Nanobody variants against a SnoaL-like domain-containing protein

Target, the SnoaL-like domain-containing protein: MSIRDDLQGLWNIYVAAYRTGDAAGCAALFAEDAELHSPYAPPARGRAAIEALHRVWTQDGGGADKQLTIVKASGSGDLAWSLAVYSEGEAAGEGTSLTVFERQAGGNWLIRMCSLNSSDPHTGG

Starting nanobody, numbered sequentially along its chain: DVQLVESGGGLVQPGGSLRLSCAASGFTFSRATMSWFRQAPGKEREFIGAIRPYDGRTYYAVSEKGRFTISRDNSKNTLYLQMNSLRPEDTAVYYCAASASGFLSGSEERYPYWGQGTLVTVSS

Co-folded model of the target and the binder:
Amino acid sequence: MSIRDDLQGLWNIYVAAYRTGDAAGCAALFAEDAELHSPYAPPARGRAAIEALHRVWTQDGGGADKQLTIVKASGSGDLAWSLAVYSEGEAAGEGTSLTVFERQAGGNWLIRMCSLNSSDPHTGG
Amino acid sequence: DVQLVESGGGLVQPGGSLRLSCAASGFTFSRATMSWFRQAPGKEREFIGAIRPYDGRTYYAVSEKGRFTISRDNSKNTLYLQMNSLRPEDTAVYYCAASASGFLSGSEERYPYWGQGTLVTVSS
Repeated sequence: MSIRDDLQGLWNIYVAAYRTGDAAGCAALFAEDAELHSPYAPPARGRAAIEALHRVWTQDGGGADKQLTIVKASGSGDLAWSLAVYSEGEAAGEGTSLTVFERQAGGNWLIRMCSLNSSDPHTGG
Repeated sequence: DVQLVESGGGLVQPGGSLRLSCAASGFTFSRATMSWFRQAPGKEREFIGAIRPYDGRTYYAVSEKGRFTISRDNSKNTLYLQMNSLRPEDTAVYYCAASASGFLSGSEERYPYWGQGTLVTVSS
């Protein structure tokens, strides 16, 4: 299995949690000292802040159509990265994410740094 | 309780200008995406534009390009819509809407919070 497949597997777990409003499940895929930078909010620093941000993003069923697909990925040693496209269905937040992952002592990957760009929303149709 | 209250509507002649305001309370305004929609008689509600909280990026429906300007004042918890070169076709009830997600969207379903609307009539 390629690093791309491994990281897409992590993102699939993230998307499943996101779609059900499981903010803690989303945040659990981030390292304790991870950061999430986006155009939607001030930087979220640390797992607790990342969880709080995901509670906002997923409240009222907002994330039910979340998608995230890797376009490119690579890794070397204990560091890897992915470039992915994300969306939350029609006319919801869309863009790209560039994410750096660190391999943990147990061999699993966690997100260490995540940066989002956004694209313009679609206007119905 | 989230509350959005539009004001500034009224009667205006073609070619005129109006500025609408939307006073917001009951949520953290500075973290919310704010938007304007309108509904003309006999028509479906249509998106005008939105403004993102953190970086202030705006997005407008293609049909409104160049005549309308959305702005926000986080210190006053107020959203604005400046409308210029008004035409009879702009006659509608104008609504502000809010989403706490911070995402730009032209879709009504992404906005759980809505004002009651303010009527703008453009007529000779």

All structures and binding effects described here are computed rather than measured.

1. Binder S99, in CDR3, has no lasting contact with the target. What does S99R do? Prediction: Computed binding goes up, and the change is kept. R99 hydrogen-bonds to the backbone of target G62, probably because arginine reaches farther than serine. Nearby, binder R110 moves its salt bridge from target E88 to D65.

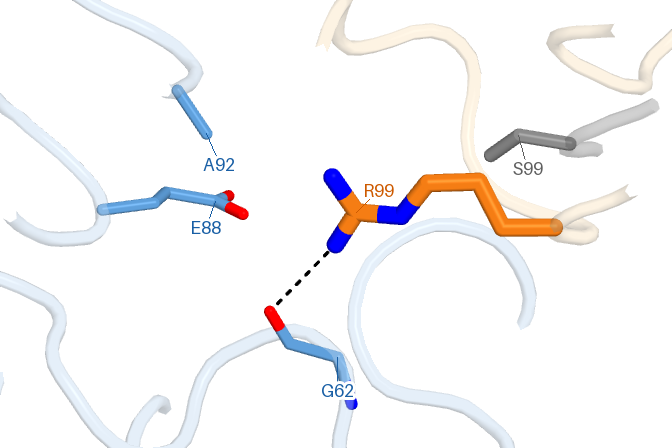
S99R beside target G62, E88 and A92, with the old side chain gray, the new one orange and target residues blue. Dashes in these pictures mark polar contacts in a single prediction; the text follows the consensus of the predictions, so the two can differ.

2. Binder Y54, in CDR2, lies against the target loop P39 to P42, and binder F103, in CDR3, against target Y40, W57 and E88. What follows from Y54V with F103R? Prediction: The modelled interface deteriorates sharply, and both changes are dropped. No reliable pose emerges. Losing two aromatic rings may be the cause, but their effects cannot be separated.

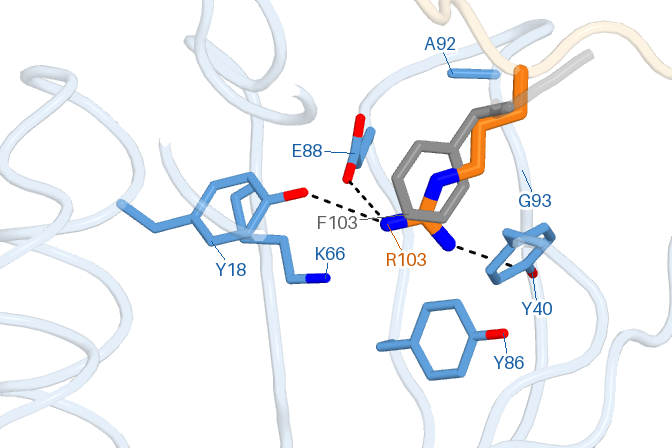
F103R among target Y40, K66, Y86 and E88.

3. Binder Y113, in CDR3, hydrogen-bonds to target D60. How does Y113L fare? Prediction: Computed binding is about the same, and Y113 stays. Leucine makes no persistent contact, which suggests the hydrogen bond contributes little.

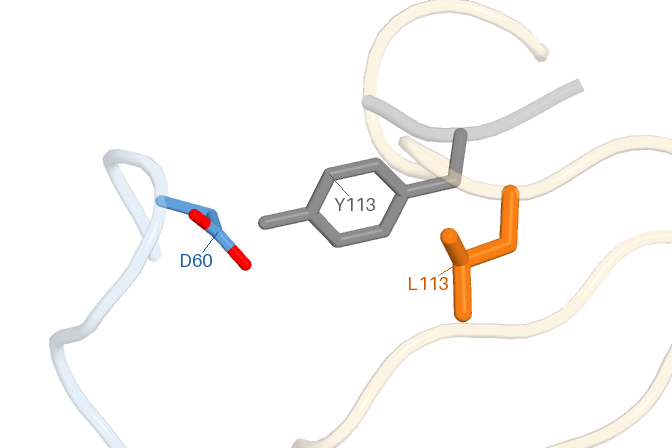
Y113L beside target D60.

4. Binder D55, in CDR2, rests on target P39, and binder L104, in CDR3, on target D120. What happens with D55R and L104V? Prediction: Computed binding goes down steeply, so neither is kept. The nanobody cannot be placed with confidence. The charge reversal, the shorter hydrophobic side chain or both could be responsible.

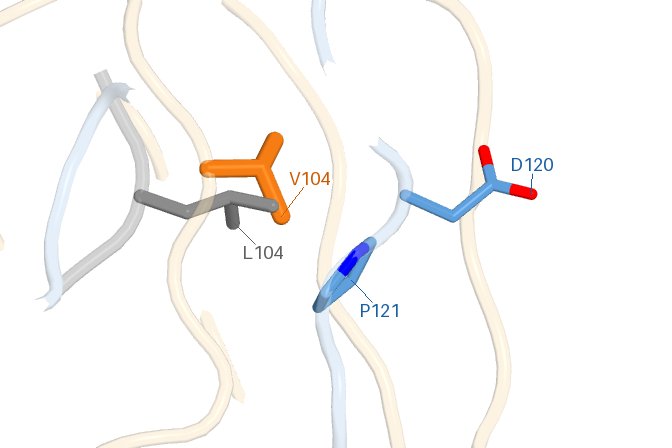
L104V beside target D120 and P121.

5. What does D55G alone do to the binder, where aspartate touches target P39? Prediction: The variant is predicted to bind far more weakly, and D55 stays. Its placement is uncertain. Glycine removes the side chain and may leave CDR2 too flexible to hold its shape.

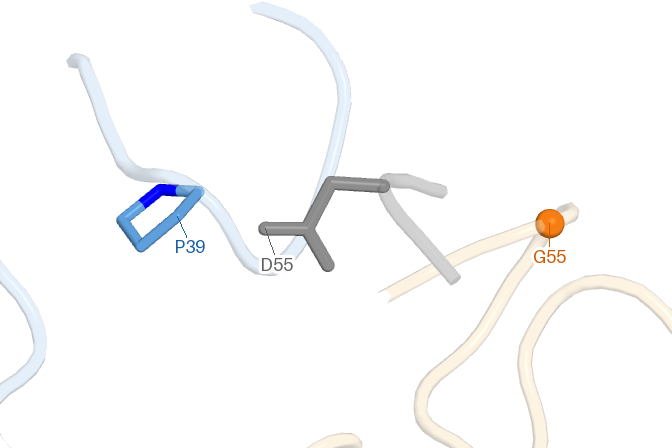
D55G laid onto the earlier design's pose, beside target P39.

6. Binder R52, in CDR2, lies on target P39 and Y40, hydrogen-bonds to S118 and forms a salt bridge with D120. Binder F103 touches target Y40, W57 and E88. What comes of R52A with F103M? Prediction: The modelled interface deteriorates severely, and the pair is discarded. There is no dependable pose. Alanine cannot supply arginine's polar bonds, and methionine lacks a flat ring, so either loss may matter.

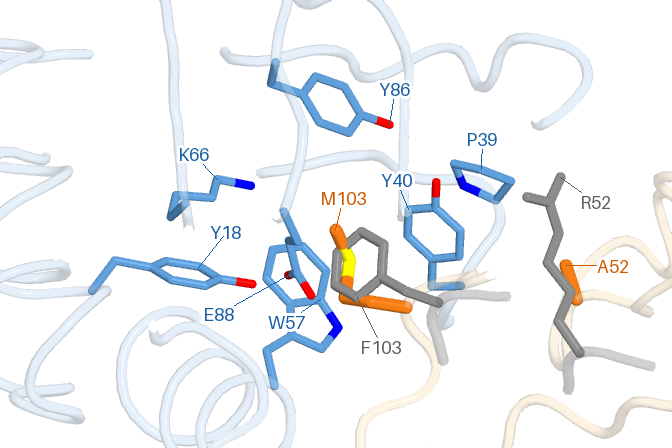
F103M and R52A with target P39, Y40, W57 and E88.

7. Binder Y54 covers target P39, Y40, A41 and P42. How does the larger ring of Y54W fare? Prediction: Computed binding goes far down, and the change is dropped. No convincing bound arrangement is found. Tryptophan is plausibly too bulky to settle against this loop.

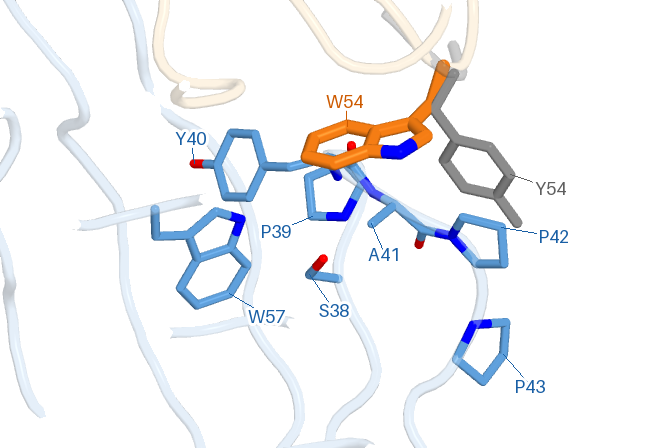
Y54W laid onto the earlier design's pose, with target S38 to P43 and W57.

8. Binder G102, in CDR3, only grazes target Y40 and W57. What is the effect of G102I? Prediction: The nanobody is predicted to bind much more weakly, so isoleucine is not kept. The pose is unresolved. A side chain that branches close to the backbone may crowd the target's rings or distort CDR3.

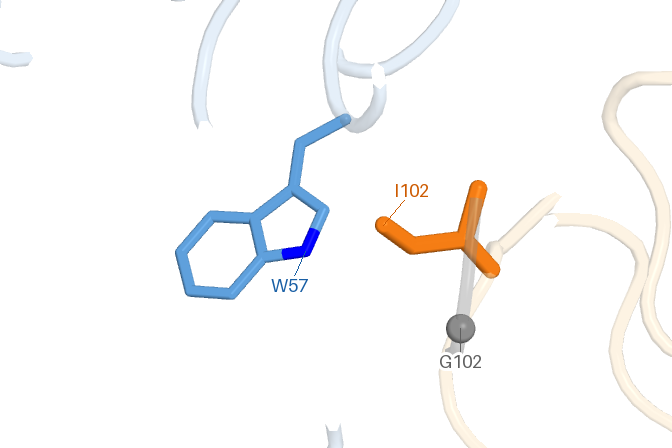
G102I beside target W57.

9. What does G102P do at the same binder position, where glycine brushes target Y40 and W57? Prediction: The modelled interface improves, and P102 joins the best design so far. Proline sits against both aromatic residues. Its compact ring probably fills a space too tight for isoleucine, and may also stiffen the loop.

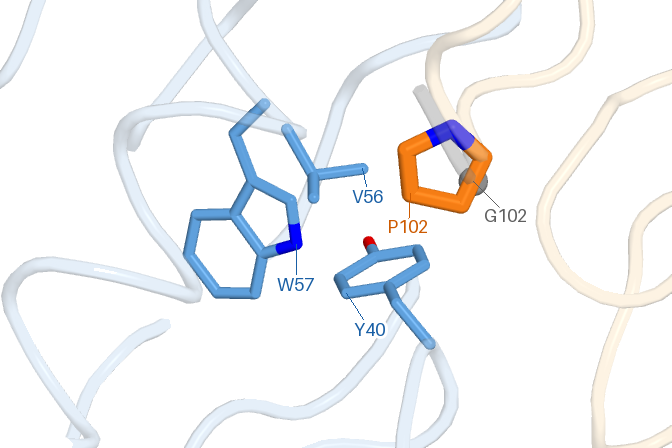
G102P with target Y40, V56 and W57.

10. Binder Y54 lines target P39 to P42, and binder A100, in CDR3, touches Q59 in a target helix. What results from Y54F with A100S? Prediction: Computed binding goes up, and both are carried forward. F54 keeps the same loop contacts, while S100 retains Q59 and adds side-chain and backbone hydrogen bonds to target D60. Elsewhere, binder R31 meets target V56. The new bonds may explain the gain, though this step isolates neither change.

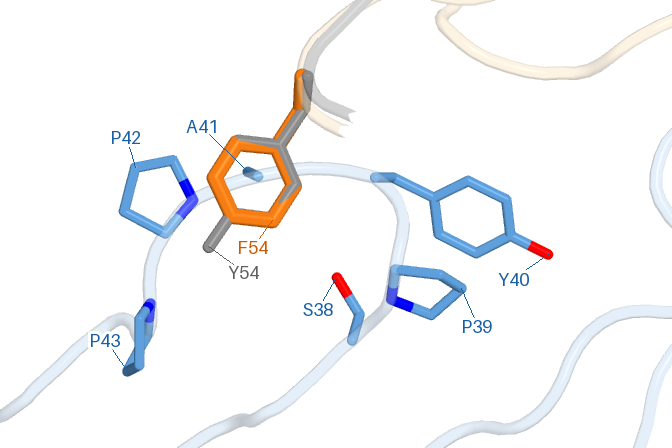
Y54F along target S38 to P43.

11. Binder F103 now contacts target Y40, W57, E88 and G93. How does F103S compare? Prediction: The variant is predicted to bind more weakly and is set aside. Serine hydrogen-bonds to target E88 but gives up the ring's packing. One polar bond apparently cannot replace that broad surface.

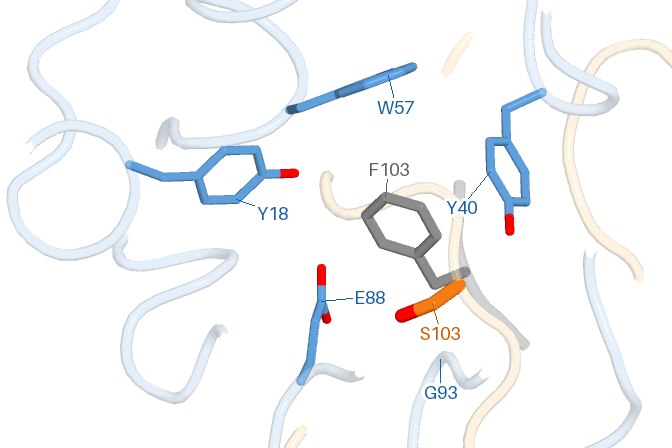
F103S with target Y40, W57, E88 and G93.

12. Binder Y59, in CDR2, touches target D120 and P121, while binder F103 sits among target Y40, W57, E88 and G93. What do Y59I and F103Y do together? Prediction: This design is predicted to bind more tightly, and both changes are kept. I59 contacts only target P121. Y103 lies against target Y40, Y86, E88 and G93 and hydrogen-bonds to K66. Binder P112 and Y113 also settle onto target D60. A ring with a polar tip plausibly suits this partly charged site, but I59 may share the credit.

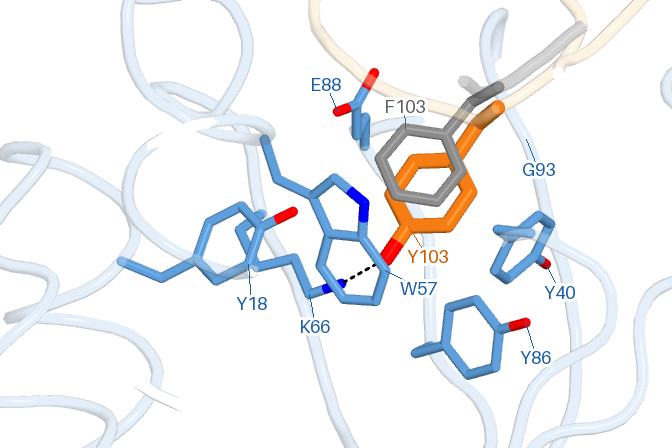
F103Y among target Y40, K66, Y86 and E88.

13. Binder R52 contacts target P39, Y40 and S118, and binder S101, in CDR3, hydrogen-bonds to target E88. What about R52Y with S101H? Prediction: Computed binding goes down sharply, and the best design so far stands. No trustworthy pose results. Either ring could disrupt a hydrogen bond or crowd its neighbours.

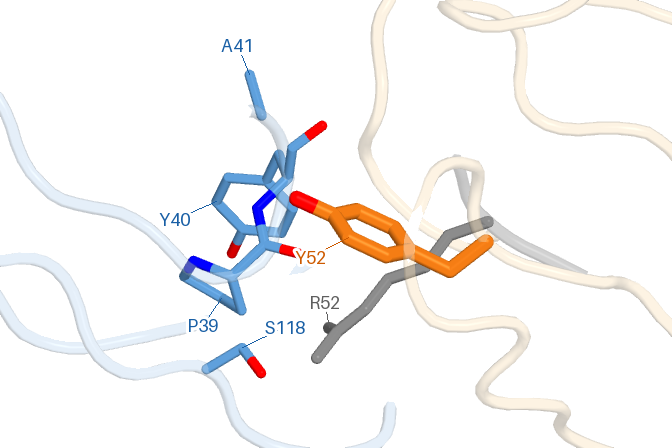
R52Y laid onto the earlier design's pose, with target P39, Y40 and S118.

14. Binder R31, in CDR1, leans on target V56, and binder F54 on target P39 to P42. What is the effect of R31N with F54M? Prediction: The modelled interface deteriorates, and neither is retained. Both new residues keep the same partners, but binder D55 leaves target P39 and binder S100 loses its bond to the backbone of target D60. Flexible methionine may support the interface less well than a ring, although R31N could also contribute.

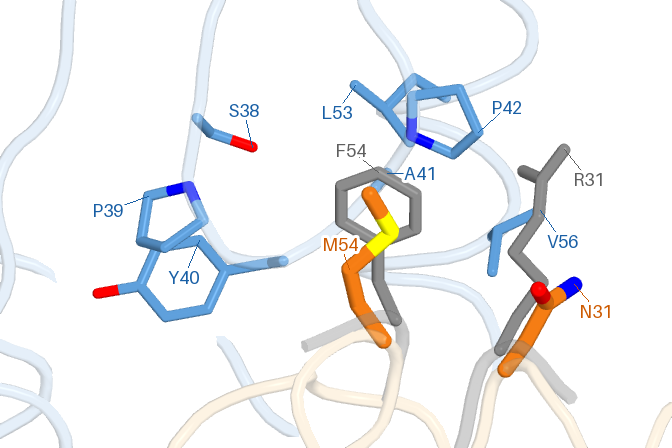
F54M and R31N with target P39 to P42 and V56.

15. Binder S105, in CDR3, makes only glancing contact with target A92. How does S105L fare? Prediction: Computed binding goes down, so serine stays. Leucine gains contact with A92, but binder S100 loses its bond to the backbone of target D60. The added bulk may shift CDR3.

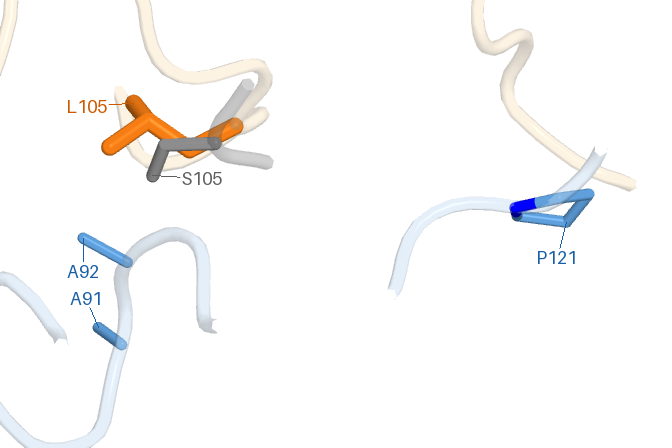
S105L with target A91, A92 and P121.

16. Binder D55 touches target P39. What happens when D55E lengthens the side chain while keeping its charge? Prediction: The nanobody is predicted to bind more weakly, and D55 remains. Glutamate still touches P39, so the contacts do not explain the loss.

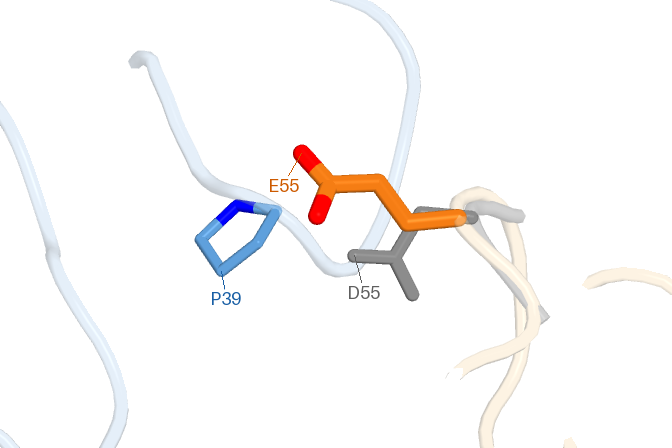
D55E beside target P39.

17. Binder S100 touches target Q59 and hydrogen-bonds to V56 and D60, while binder P102 rests on target Y40 and W57. What follows from S100Q with P102L? Prediction: The modelled interface deteriorates greatly, and both are dropped. The binding position is uncertain. Each change enlarges a small residue close to the target, so crowding at either is plausible.

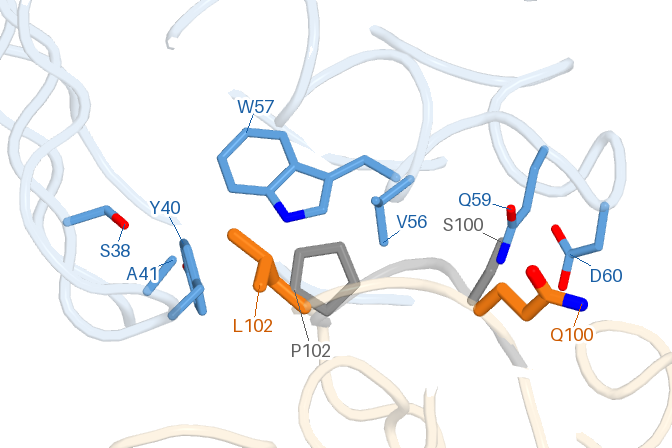
S100Q and P102L laid onto the earlier design's pose, with target Y40, W57, Q59 and D60.

18. Binder F54 lies along target P39 to P42. What does restoring the hydroxyl with F54Y do? Prediction: Computed binding is essentially unchanged, and F54 stays. Tyrosine makes the same contacts, and binder R57 gains a hydrogen bond to target S118. The hydroxyl seems dispensable, which points to A100S as the likelier source of the gain in step 10.

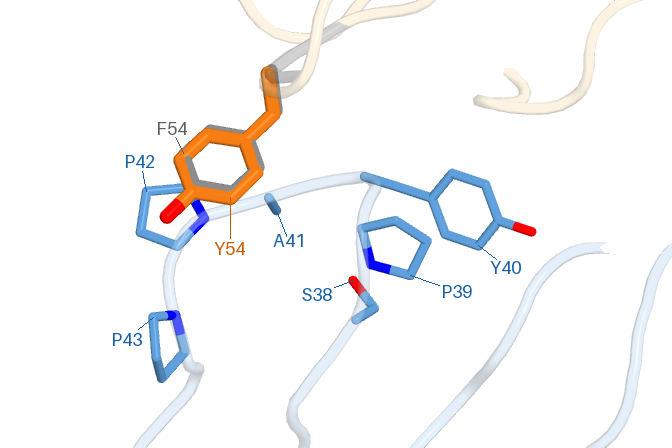
F54Y along target S38 to P43.

The best design overall carries Y54F, Y59I, S99R, A100S, G102P and F103Y, and is predicted to bind far more tightly than the start.

Its sequence: DVQLVESGGGLVQPGGSLRLSCAASGFTFSRATMSWFRQAPGKEREFIGAIRPFDGRTIYAVSEKGRFTISRDNSKNTLYLQMNSLRPEDTAVYYCAARSSPYLSGSEERYPYWGQGTLVTVSS

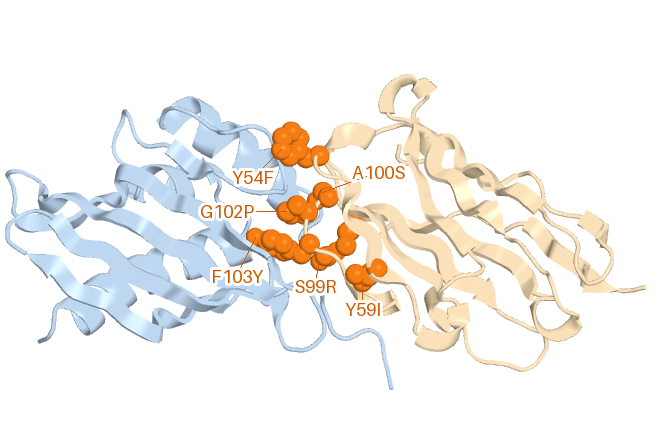
The whole final complex, with the target pale blue, the binder pale orange and side chains that differ from the start as orange spheres.

The predictions favor a binder that meets target Y40 with both CDR2 and CDR3. In CDR2, they favor phenylalanine or tyrosine at 54 and aspartate at 55 against the target's P39 to P42 loop, with isoleucine accepted at 59 beside target P121. Binder R52 appears worth keeping for its bond to target S118, although it is only replaced alongside other changes.

In CDR3, they favor arginine at 99, which ends up paired with target E88, and a small hydrogen-bonding serine at 100 facing target D60. Compact proline suits 102 against target Y40 and W57, and an aromatic ring suits 103, where tyrosine also reaches target K66. They disfavor tryptophan at binder position 54, glycine or glutamate at 55, bulky branched residues at 102, serine at 103 and leucine at 105.